A nanobody against a phage protein

The target is a phage protein, possibly one domain of it, with the sequence: MTDDICLHKSNLNSIFKVLSEIVTTGKRYRIKITEWRDLRTIPMNKTWRMWMETTGEWLRARGVVIDIKNGVGEIVLSKPITNEETHEYFVGHWLGRNENGEREETSKMDKARMLYMMEKHEQWCIEKGIPIIIPRNSEYMSLKRKQEE

The starting nanobody, numbered sequentially along its chain, is: QVQLVESGGGLVQTGGSLRLSCAASGRTFSRYAMGWFRQAPGKEREFVSSIERDGNIKFYANSVKGRFTISRDNAKNTVYLQMNSLKAEDTAVYYCAAAREGTPLASRPSDFDYWGQGTQVTVSS

This is the structural model for those sequences.
Amino acid sequence: MTDDICLHKSNLNSIFKVLSEIVTTGKRYRIKITEWRDLRTIPMNKTWRMWMETTGEWLRARGVVIDIKNGVGEIVLSKPITNEETHEYFVGHWLGRNENGEREETSKMDKARMLYMMEKHEQWCIEKGIPIIIPRNSEYMSLKRKQEE
Amino acid sequence: QVQLVESGGGLVQTGGSLRLSCAASGRTFSRYAMGWFRQAPGKEREFVSSIERDGNIKFYANSVKGRFTISRDNAKNTVYLQMNSLKAEDTAVYYCAAAREGTPLASRPSDFDYWGQGTQVTVSS
């Protein structure tokens, strides 16, 4: 079984050769032609942010709140957790924080560390019943398949 | 190993308030998310509230939201449950619990490794 062929002016002769070989078999074939659309791979960071939206909504629905404190540590507001605060919490939770309490910057994070974080979060979501979606055309899905192979 | 001792339970009328305390000893208290559960006779242990290690993120059961407030003081190794506007259905034994390390936003009994002996709260009309 062959993958789709992207027909273009630059490969017309190559495709003609393939079709010429196929017709010598004496069998009849059906060809379906549709407009070619490139499959875009969704970067891991974009998939992670989609998960933070889903996770954040789930947390707000369950009544998760965050306290805002003033400069002397007194609580001045308790509010529903936001998607950005959810992101900050889970990055720090899965990957830890430095001596200053700062989480690792995602722009400097290598692929292996990000994959580890996303795998931990996926497993937790399964245990909690949080309906995150893993796009089939995502870098995350692609990298998981390679690790399994 | 963490040992947990609850206090502050008692008898109170409907609409009243109580403050439960849970003193922790043993391993470093600040490493654990803490929670409150309750159990009425003949019922399963029910989640009430939990608070993350740093005290900023809190989780409440729908039945207590807006009436109960969880807080912690890591310097005193203590977690608190302020219970306001108490109702008869709040009558139960209240348990303090410490979550297994590495469990975010713990809310199920299986998320918690260490438990106190409980303190009785009775709400009469």
């Amino acid at each position: 079984m062959t993958d789709d062929i992207c027909l273009h002016k630059s490969n017309l002769n190559s495709i003609f050769k393939v079709l010429s070989e196929i017709v010598t078999t004496g069998k009849r074939y059906r060809i379906k032609i549709t407009e070619w659309r490139d499959l875009r791979t969704i970067p891991m960071n974009k998939t992670w942010r989609m998960w933070m939206e889903t996770t954040g909504e789930w947390l707000r629905a369950r009544g998760v709140v965050i306290d805002i404190k003033n400069g002397v540590g007194e609580i001045v507001l308790s509010k529903p957790i936001t998607n950005e605060e959810t992101h900050e919490y889970f990055v720090g939770h899965w990957l830890g924080r430095n001596e200053n309490g700062e989480r690792e910057e995602t722009s400097k994070m290598d692929k292996a560390r990000m994959l580890y974080m996303m795998e931990k979060h996926e497993q937790w979501c399964i245990e909690k019943g949080i309906p995150i979606i893993i796009p089939r055309n995502s870098e995350y899905m692609s990298l998981k398949r390679k690790q399994e192979e | 190993q963490v040992q947990l001792v609850e206090s502050g339970g008692g008898l109170v009328q409907t609409g009243g308030s109580l403050r439960l305390s849970c003193a922790a000893s043993g391993r470093t208290f600040s490493r654990y998310a803490m929670g409150w559960f309750r159990q009425a006779p003949g019922k399963e242990r029910e989640f009430v509230s939990s608070i993350e290690r740093d005290g900023n993120i809190k989780f409440y059961a729908n039945s207590v939201k807006g009436r109960f407030t969880i807080s912690r003081d890591n310097a005193k190794n203590t977690v608190y449950l302020q219970m306001n506007s108490l109702k008869a259905e709040d009558t139960a034994v209240y348990y303090c619990a410490a979550a297994r390390e590495g469990t975010p936003l713990a809310s199920r009994p299986s998320d918690f490794d260490y438990w106190g002996q409980g303190t009785q709260v009775t709400v009469s009309s």

All structures and outcomes described here are model predictions, and none has been measured.

The first design, E52R+G55H+P104I, ranks far worse than the starting nanobody. In the original binder, Pro104 of CDR3 nestles among the target's aromatic Tyr89, Phe90, His93, Trp94 and Trp124. In CDR2, Glu52 hydrogen-bonds to target Tyr89, while Gly55 only grazes Asp67. The variant cannot be placed reliably on the target. Losing proline's compact ring or glutamate's hydrogen bond could be responsible, but the effects cannot be separated.

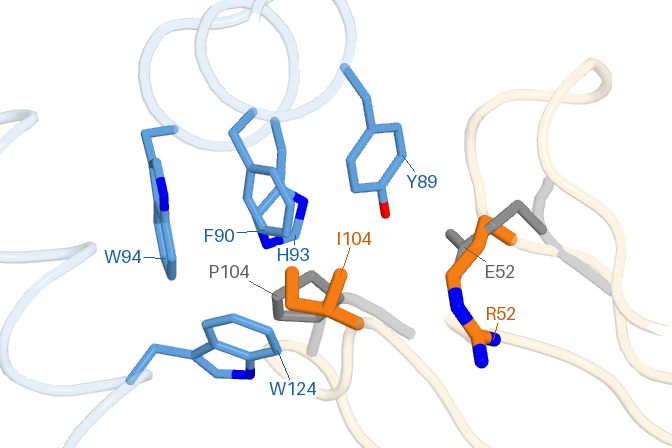
P104I and E52R are shown near target Tyr89, Phe90, His93, Trp94 and Trp124, with old side chains gray, new ones orange and target residues blue. Throughout, dashed lines are the polar contacts of just the one model drawn; only those that persist from model to model count as bonds in the text.

K58N+R108K+D111L also ranks far worse than the start. The original binder has salt bridges from Lys58 in CDR2 to target Asp67 and from Asp111 in CDR3 to target Lys128. Neither asparagine nor leucine has the charge to sustain these pairs, whereas the replacement at the peripheral binder position 108 conserves charge. The lost pairs are a plausible cause, though no dependable model of the complex emerges.

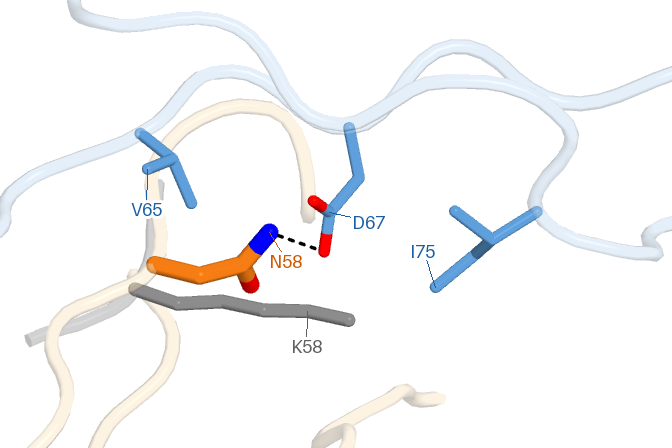
K58N is shown beside target Val65, Asp67 and Ile75.

With I57R+P104A+S107A, the nanobody ranks far worse, and its placement is again uncertain. Binder Ile57 normally lies against target Ile66 and Tyr89, a largely nonpolar surface that offers little to an arginine's charge. Alanine at binder position 104 would fill less of the aromatic site than proline and leave the loop more flexible. Both seem likelier causes than the loss of Ser107, which only brushes target Lys128.

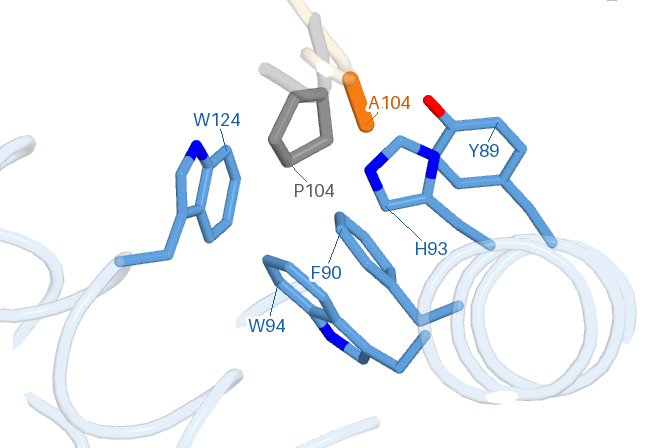
P104A, laid onto the earlier design's pose, is shown among target Tyr89, Phe90, His93, Trp94 and Trp124.

The combination D54K+K58N+S107G ranks far worse and yields no trustworthy pose. Binder Asp54 has only a glancing contact with target Lys69, but a lysine there would bring like charges together. Asparagine again removes the salt bridge from binder position 58 to target Asp67, and glycine may loosen CDR3. The recurrence of K58N casts suspicion on it without isolating it.

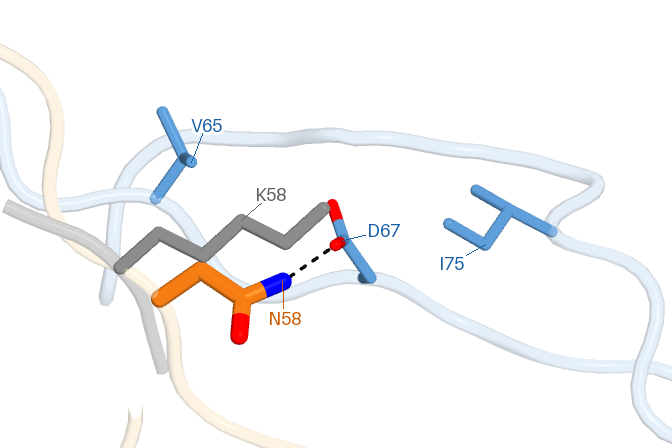
K58N is shown with target Val65, Asp67 and Ile75.

The single replacement F59M ranks better and becomes the best design so far. Binder Phe59, in CDR2, rests against target Arg62 and Val64, and methionine keeps only the Val64 contact. A flexible, nonpolar chain may settle more easily against the valine in this pose, but the contacts themselves do not explain the gain.

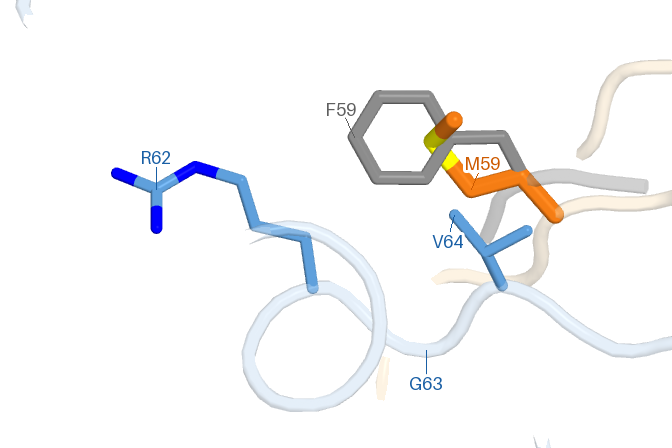
F59M is shown next to target Arg62, Gly63 and Val64.

Adding D111Y gives a design that ranks worse than the F59M nanobody. The binder's salt bridge to target Lys128 disappears, and the tyrosine makes only marginal contact with Glu127 and Lys128. Because this replacement stands alone, the loss belongs to position 111. The likely reason is that a neutral ring cannot stand in for a carboxylate opposite the lysine.

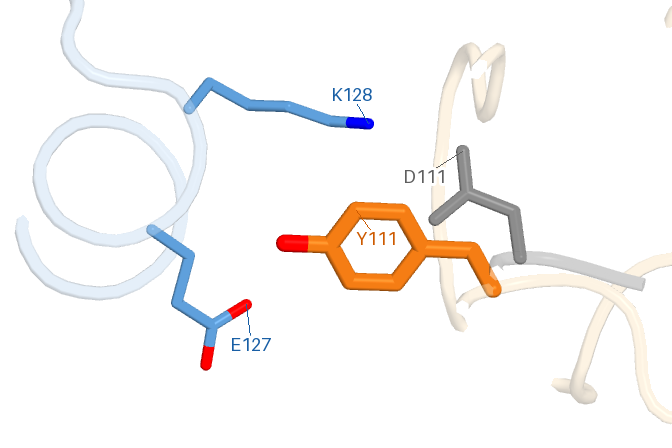
D111Y is shown near target Glu127 and Lys128.

N56L+I57A+M59E ranks far worse than the best design so far. Binder Leu56 retains the backbone hydrogen bond to target Asp67, which requires no particular side chain. Ala57, however, is too short to reproduce isoleucine's packing on target Ile66 and Tyr89. Glu59 still touches target Val64 and gains a salt bridge to Arg62. The new charge pair does not rescue the design, perhaps because so much nonpolar contact is lost at binder position 57.

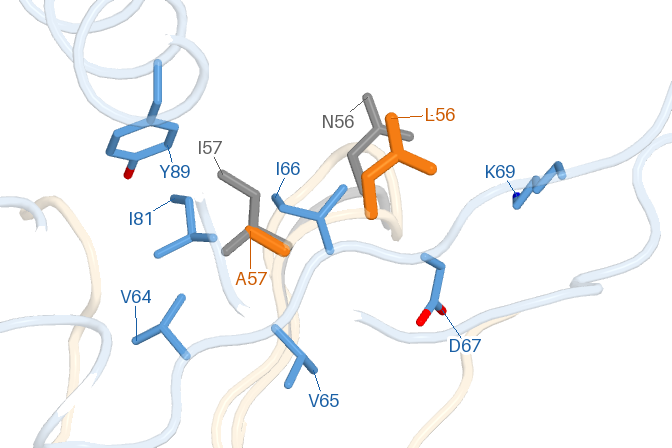
I57A and N56L are shown along target Val64 to Asp67, with Lys69, Ile81 and Tyr89.

K58R+T103L+D111E ranks about level with the F59M nanobody and is not kept. Binder Arg58 preserves the salt bridge to target Asp67 and the backbone bond to Val65, and adds a hydrogen bond to Ser78. Glu111 still pairs with target Lys128, which also gains a bond to the backbone of binder Leu105. Binder position 103 exchanges a faint contact with target His93 for one with Trp124. Both salt bridges appear to tolerate a longer side chain of the same charge.

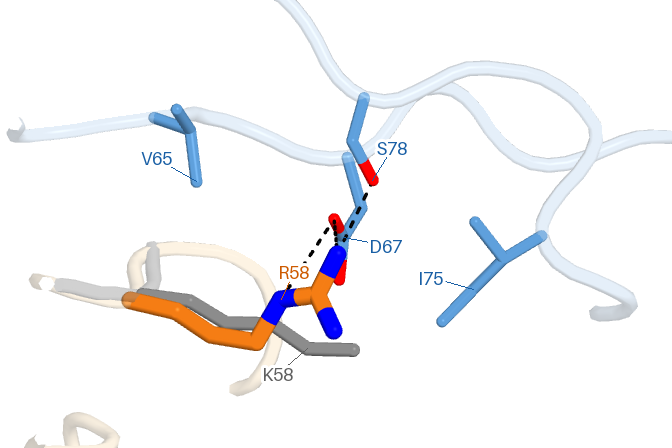
K58R is shown with target Val65, Asp67, Ile75 and Ser78.

The design carrying I57E+G102D+P104Q ranks far worse, with no reliable placement on the target. It puts polar groups where binder Ile57 meets target Ile66 and Tyr89 and where Pro104 meets the aromatic cluster. Burying them would cost favorable interactions with water. Replacing binder Gly102 could also disturb the loop shape that lets its backbone bond to target His93.

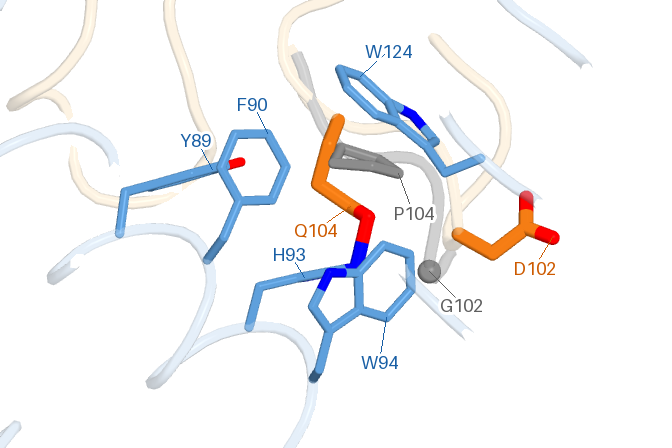
P104Q and G102D are shown near target Tyr89, Phe90, His93, Trp94 and Trp124.

For M59F+R108E+P109E, the ranking is essentially unchanged, so the F59M nanobody stays in place. The restored binder Phe59 contacts target Val64, as methionine does. Binder Arg108 sits near the like charge of target Lys128, and glutamate turns that pairing into a salt bridge. Position 109 has no lasting target contact with either residue. A benefit from the charge reversal may be offset by giving up Met59, which ranked better on its own.

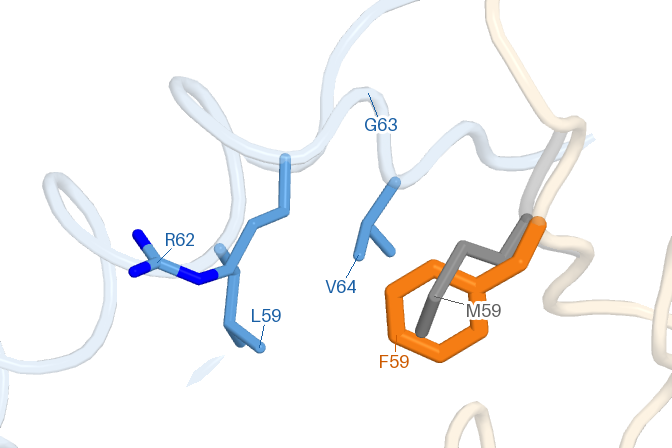
M59F is shown beside target Leu59, Arg62, Gly63 and Val64.

M59I+P104E+L105F ranks worse than the best design so far. Binder Glu104 touches and hydrogen-bonds to target His93 but abandons the other rings that surround proline. Binder Glu52 loses its hold on target Tyr89, and Gly102 its bond to His93. Elsewhere contacts grow: Phe105 adds target Val64 to leucine's partners Leu59, Tyr89, Phe90 and Trp124, while Ile59 and the backbone of binder Tyr60 reach target Gly63. The vacated aromatic site probably outweighs these additions.

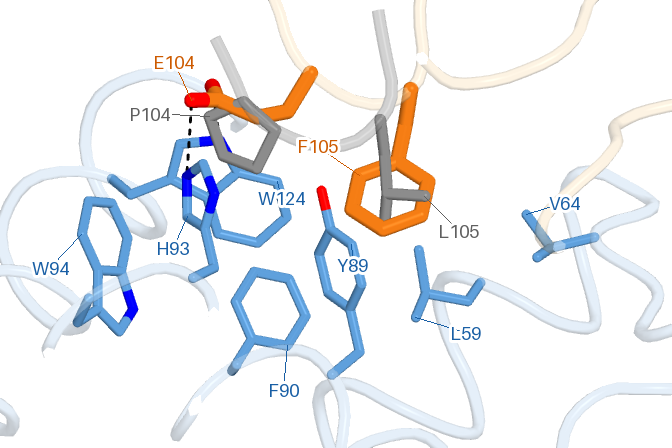
L105F and P104E are shown among target Leu59, Val64, Tyr89, Phe90, His93, Trp94 and Trp124.

The replacements I57V+K58L+R108W together rank worse. The smaller binder Val57 keeps target Ile66 but no longer reaches Tyr89. Leu58 maintains the backbone bond to target Val65 and lies against Val65 and Asp67, without the salt bridge. Trp108 leans on target Arg62 and Lys128. That added surface seems insufficient to repay the two losses in CDR2.

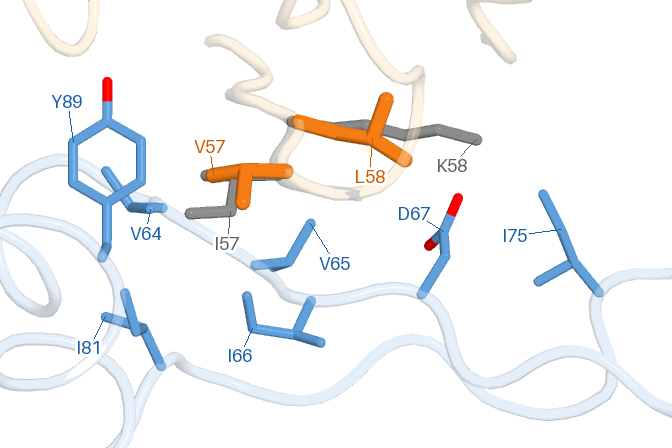
K58L and I57V are shown along target Val64 to Asp67, with Ile75, Ile81 and Tyr89.

N56G+R108L+D111R ranks far worse than the F59M nanobody. Binder Gly56 keeps the backbone bond to target Asp67, but neither Leu108 nor Arg111 finds a steady partner, and Gly102 loses its bond to target His93. Although the like charge at binder position 108 is gone, so is the salt bridge from position 111 to target Lys128. The result agrees with D111Y in suggesting that an acid belongs there.

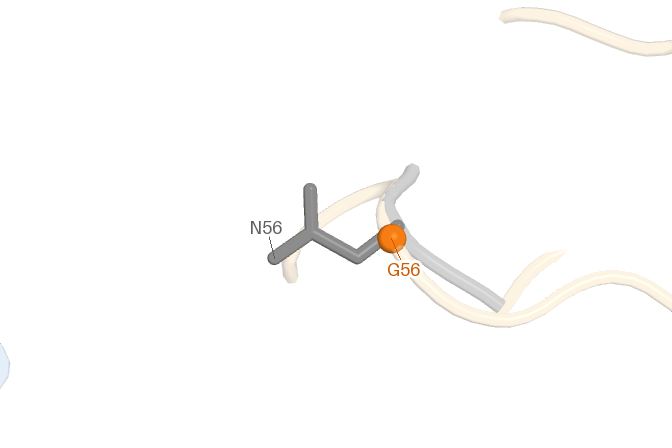
N56G is shown, with no target residue close enough to be drawn.

With K58D+L105T+D111N, the design ranks far worse and has no convincing pose. Aspartate at binder position 58 would face the like charge of target Asp67, and Asn111 cannot form a salt bridge with Lys128. Threonine is smaller and more polar than binder Leu105, and so looks poorly suited to target Leu59, Tyr89, Phe90 and Trp124. Any of these changes could contribute.

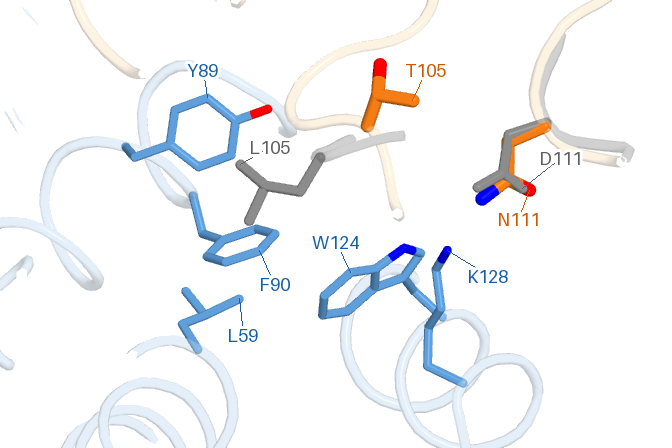
L105T and D111N, laid onto the earlier design's pose, are shown with target Leu59, Tyr89, Phe90, Trp124 and Lys128.

K58H+P104D+R108D likewise ranks far worse, and the complex cannot be modelled with confidence. Histidine, mostly neutral, is a weak substitute for binder Lys58 opposite target Asp67. Asp104 would bring a charge into the target's aromatic cluster. An acid at binder position 108 might complement target Lys128, but any such benefit is hidden here.

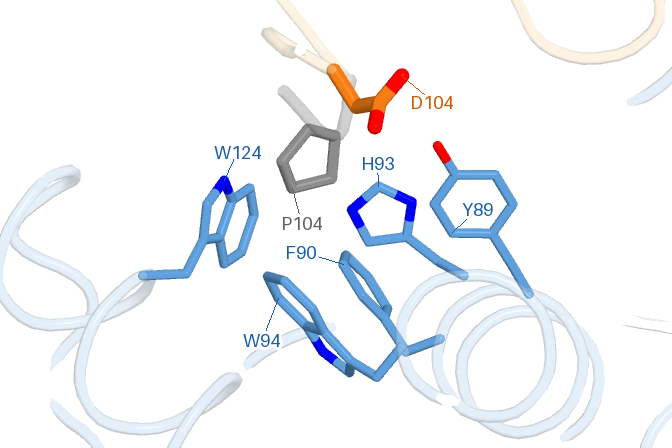
P104D is shown among target Tyr89, Phe90, His93, Trp94 and Trp124.

I57Y+L105F+R108E ranks better, and all three replacements join Met59 in the best design so far. Binder Tyr57 keeps target Ile66 and Tyr89 and extends to Ile81. Phe105 gains target Val64 and gives up Trp124, retaining Leu59, Tyr89 and Phe90, this time with binder Pro104 intact. Glu108 removes the like charge near target Lys128 but only skims Arg62. Fuller nonpolar packing and reduced repulsion are both reasonable explanations, and no one replacement can take the credit.

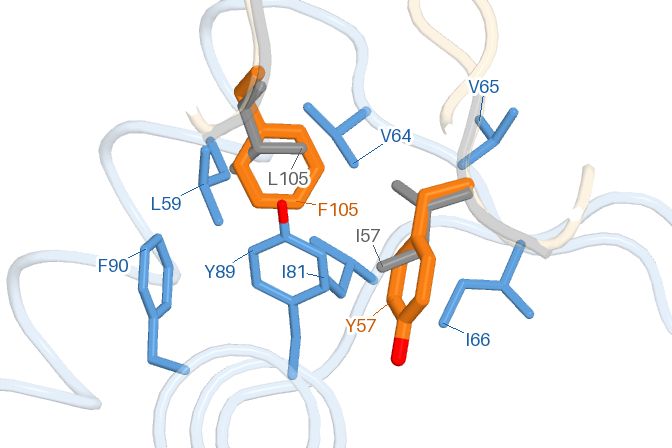
L105F and I57Y are shown against target Leu59, Val64, Val65, Ile66, Ile81, Tyr89 and Phe90.

Built on that design, Y57W+M59F+S107T ranks better again and is kept. The pose shifts. Binder Trp57 leaves target Ile81 and spans Ile66, Glu85, Glu88 and Tyr89. Phe59 reaches target Ile66 and Tyr89 as well as Val64, which is now also touched by Thr107 and by the binder's framework Phe47.

The backbone pairing changes too. Binder Tyr60 trades its packing on target Val65 for the backbone bond formerly made by Lys58, and binder Asn62 bonds to target Gly63. Lys58 also loses its salt bridge to target Asp67. Broader packing in the new pose probably compensates, which may explain why Phe59 is accommodated here although methionine ranked better in the original setting.

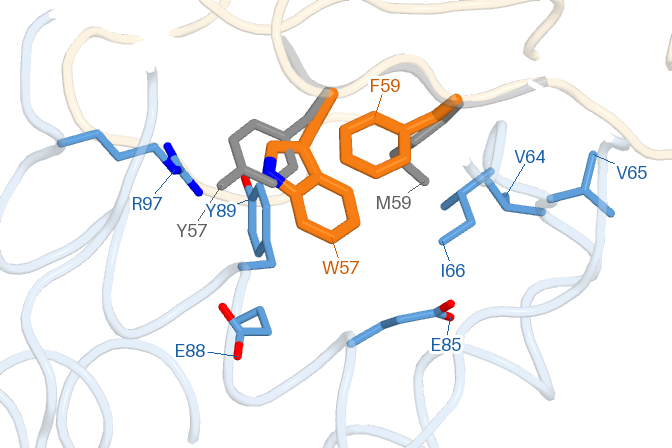
Y57W and M59F are shown near target Val64, Ile66, Glu85, Glu88 and Tyr89, with the old binder laid onto the new pose.

This design is the best overall, ranking far better than the start with a confidently predicted interface. It carries I57W+L105F+S107T+R108E, with position 59 back to phenylalanine, and its sequence is: QVQLVESGGGLVQTGGSLRLSCAASGRTFSRYAMGWFRQAPGKEREFVSSIERDGNWKFYANSVKGRFTISRDNAKNTVYLQMNSLKAEDTAVYYCAAAREGTPFATEPSDFDYWGQGTQVTVSS

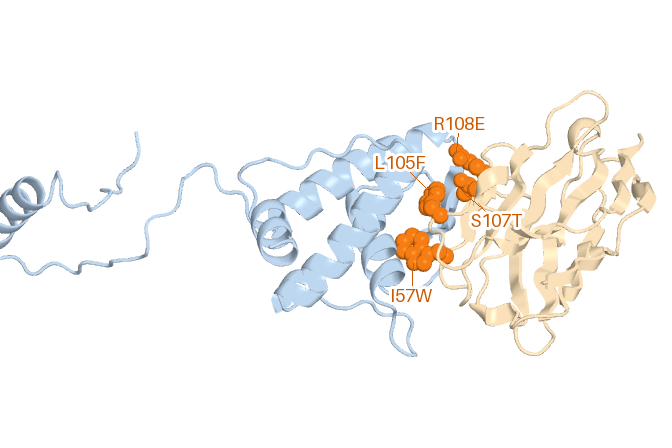
The whole final complex is shown with the target pale blue, the binder pale orange and side chains that differ from the start as orange spheres.

The predictions favor a binder that covers the target's aromatic cluster and the neighboring strand with nonpolar side chains. Proline is preferred at binder position 104, among target Tyr89, Phe90, His93, Trp94 and Trp124: every design replacing it ranks lower, though always with other changes present. Position 105 suits leucine or phenylalanine against target Leu59 and Tyr89. Position 57 favors a large aromatic over target Ile66 and Tyr89, and position 59 a methionine or phenylalanine on Val64, depending on the pose.

Around this core, the best designs keep the hydrogen bonds from binder Glu52 to target Tyr89 and from Gly102 to His93, along with backbone pairing to target Val65. An acid is favored at binder position 111 opposite target Lys128, and more tentatively at 108, where glutamate pairs with both Arg62 and Lys128 in the final model. Lysine or arginine suits binder position 58 in the original pose, although the final pose does without its salt bridge. The predictions discourage small or charged residues at binder positions 57 and 104, a small polar residue at 105, and loss of the negative charge at 111.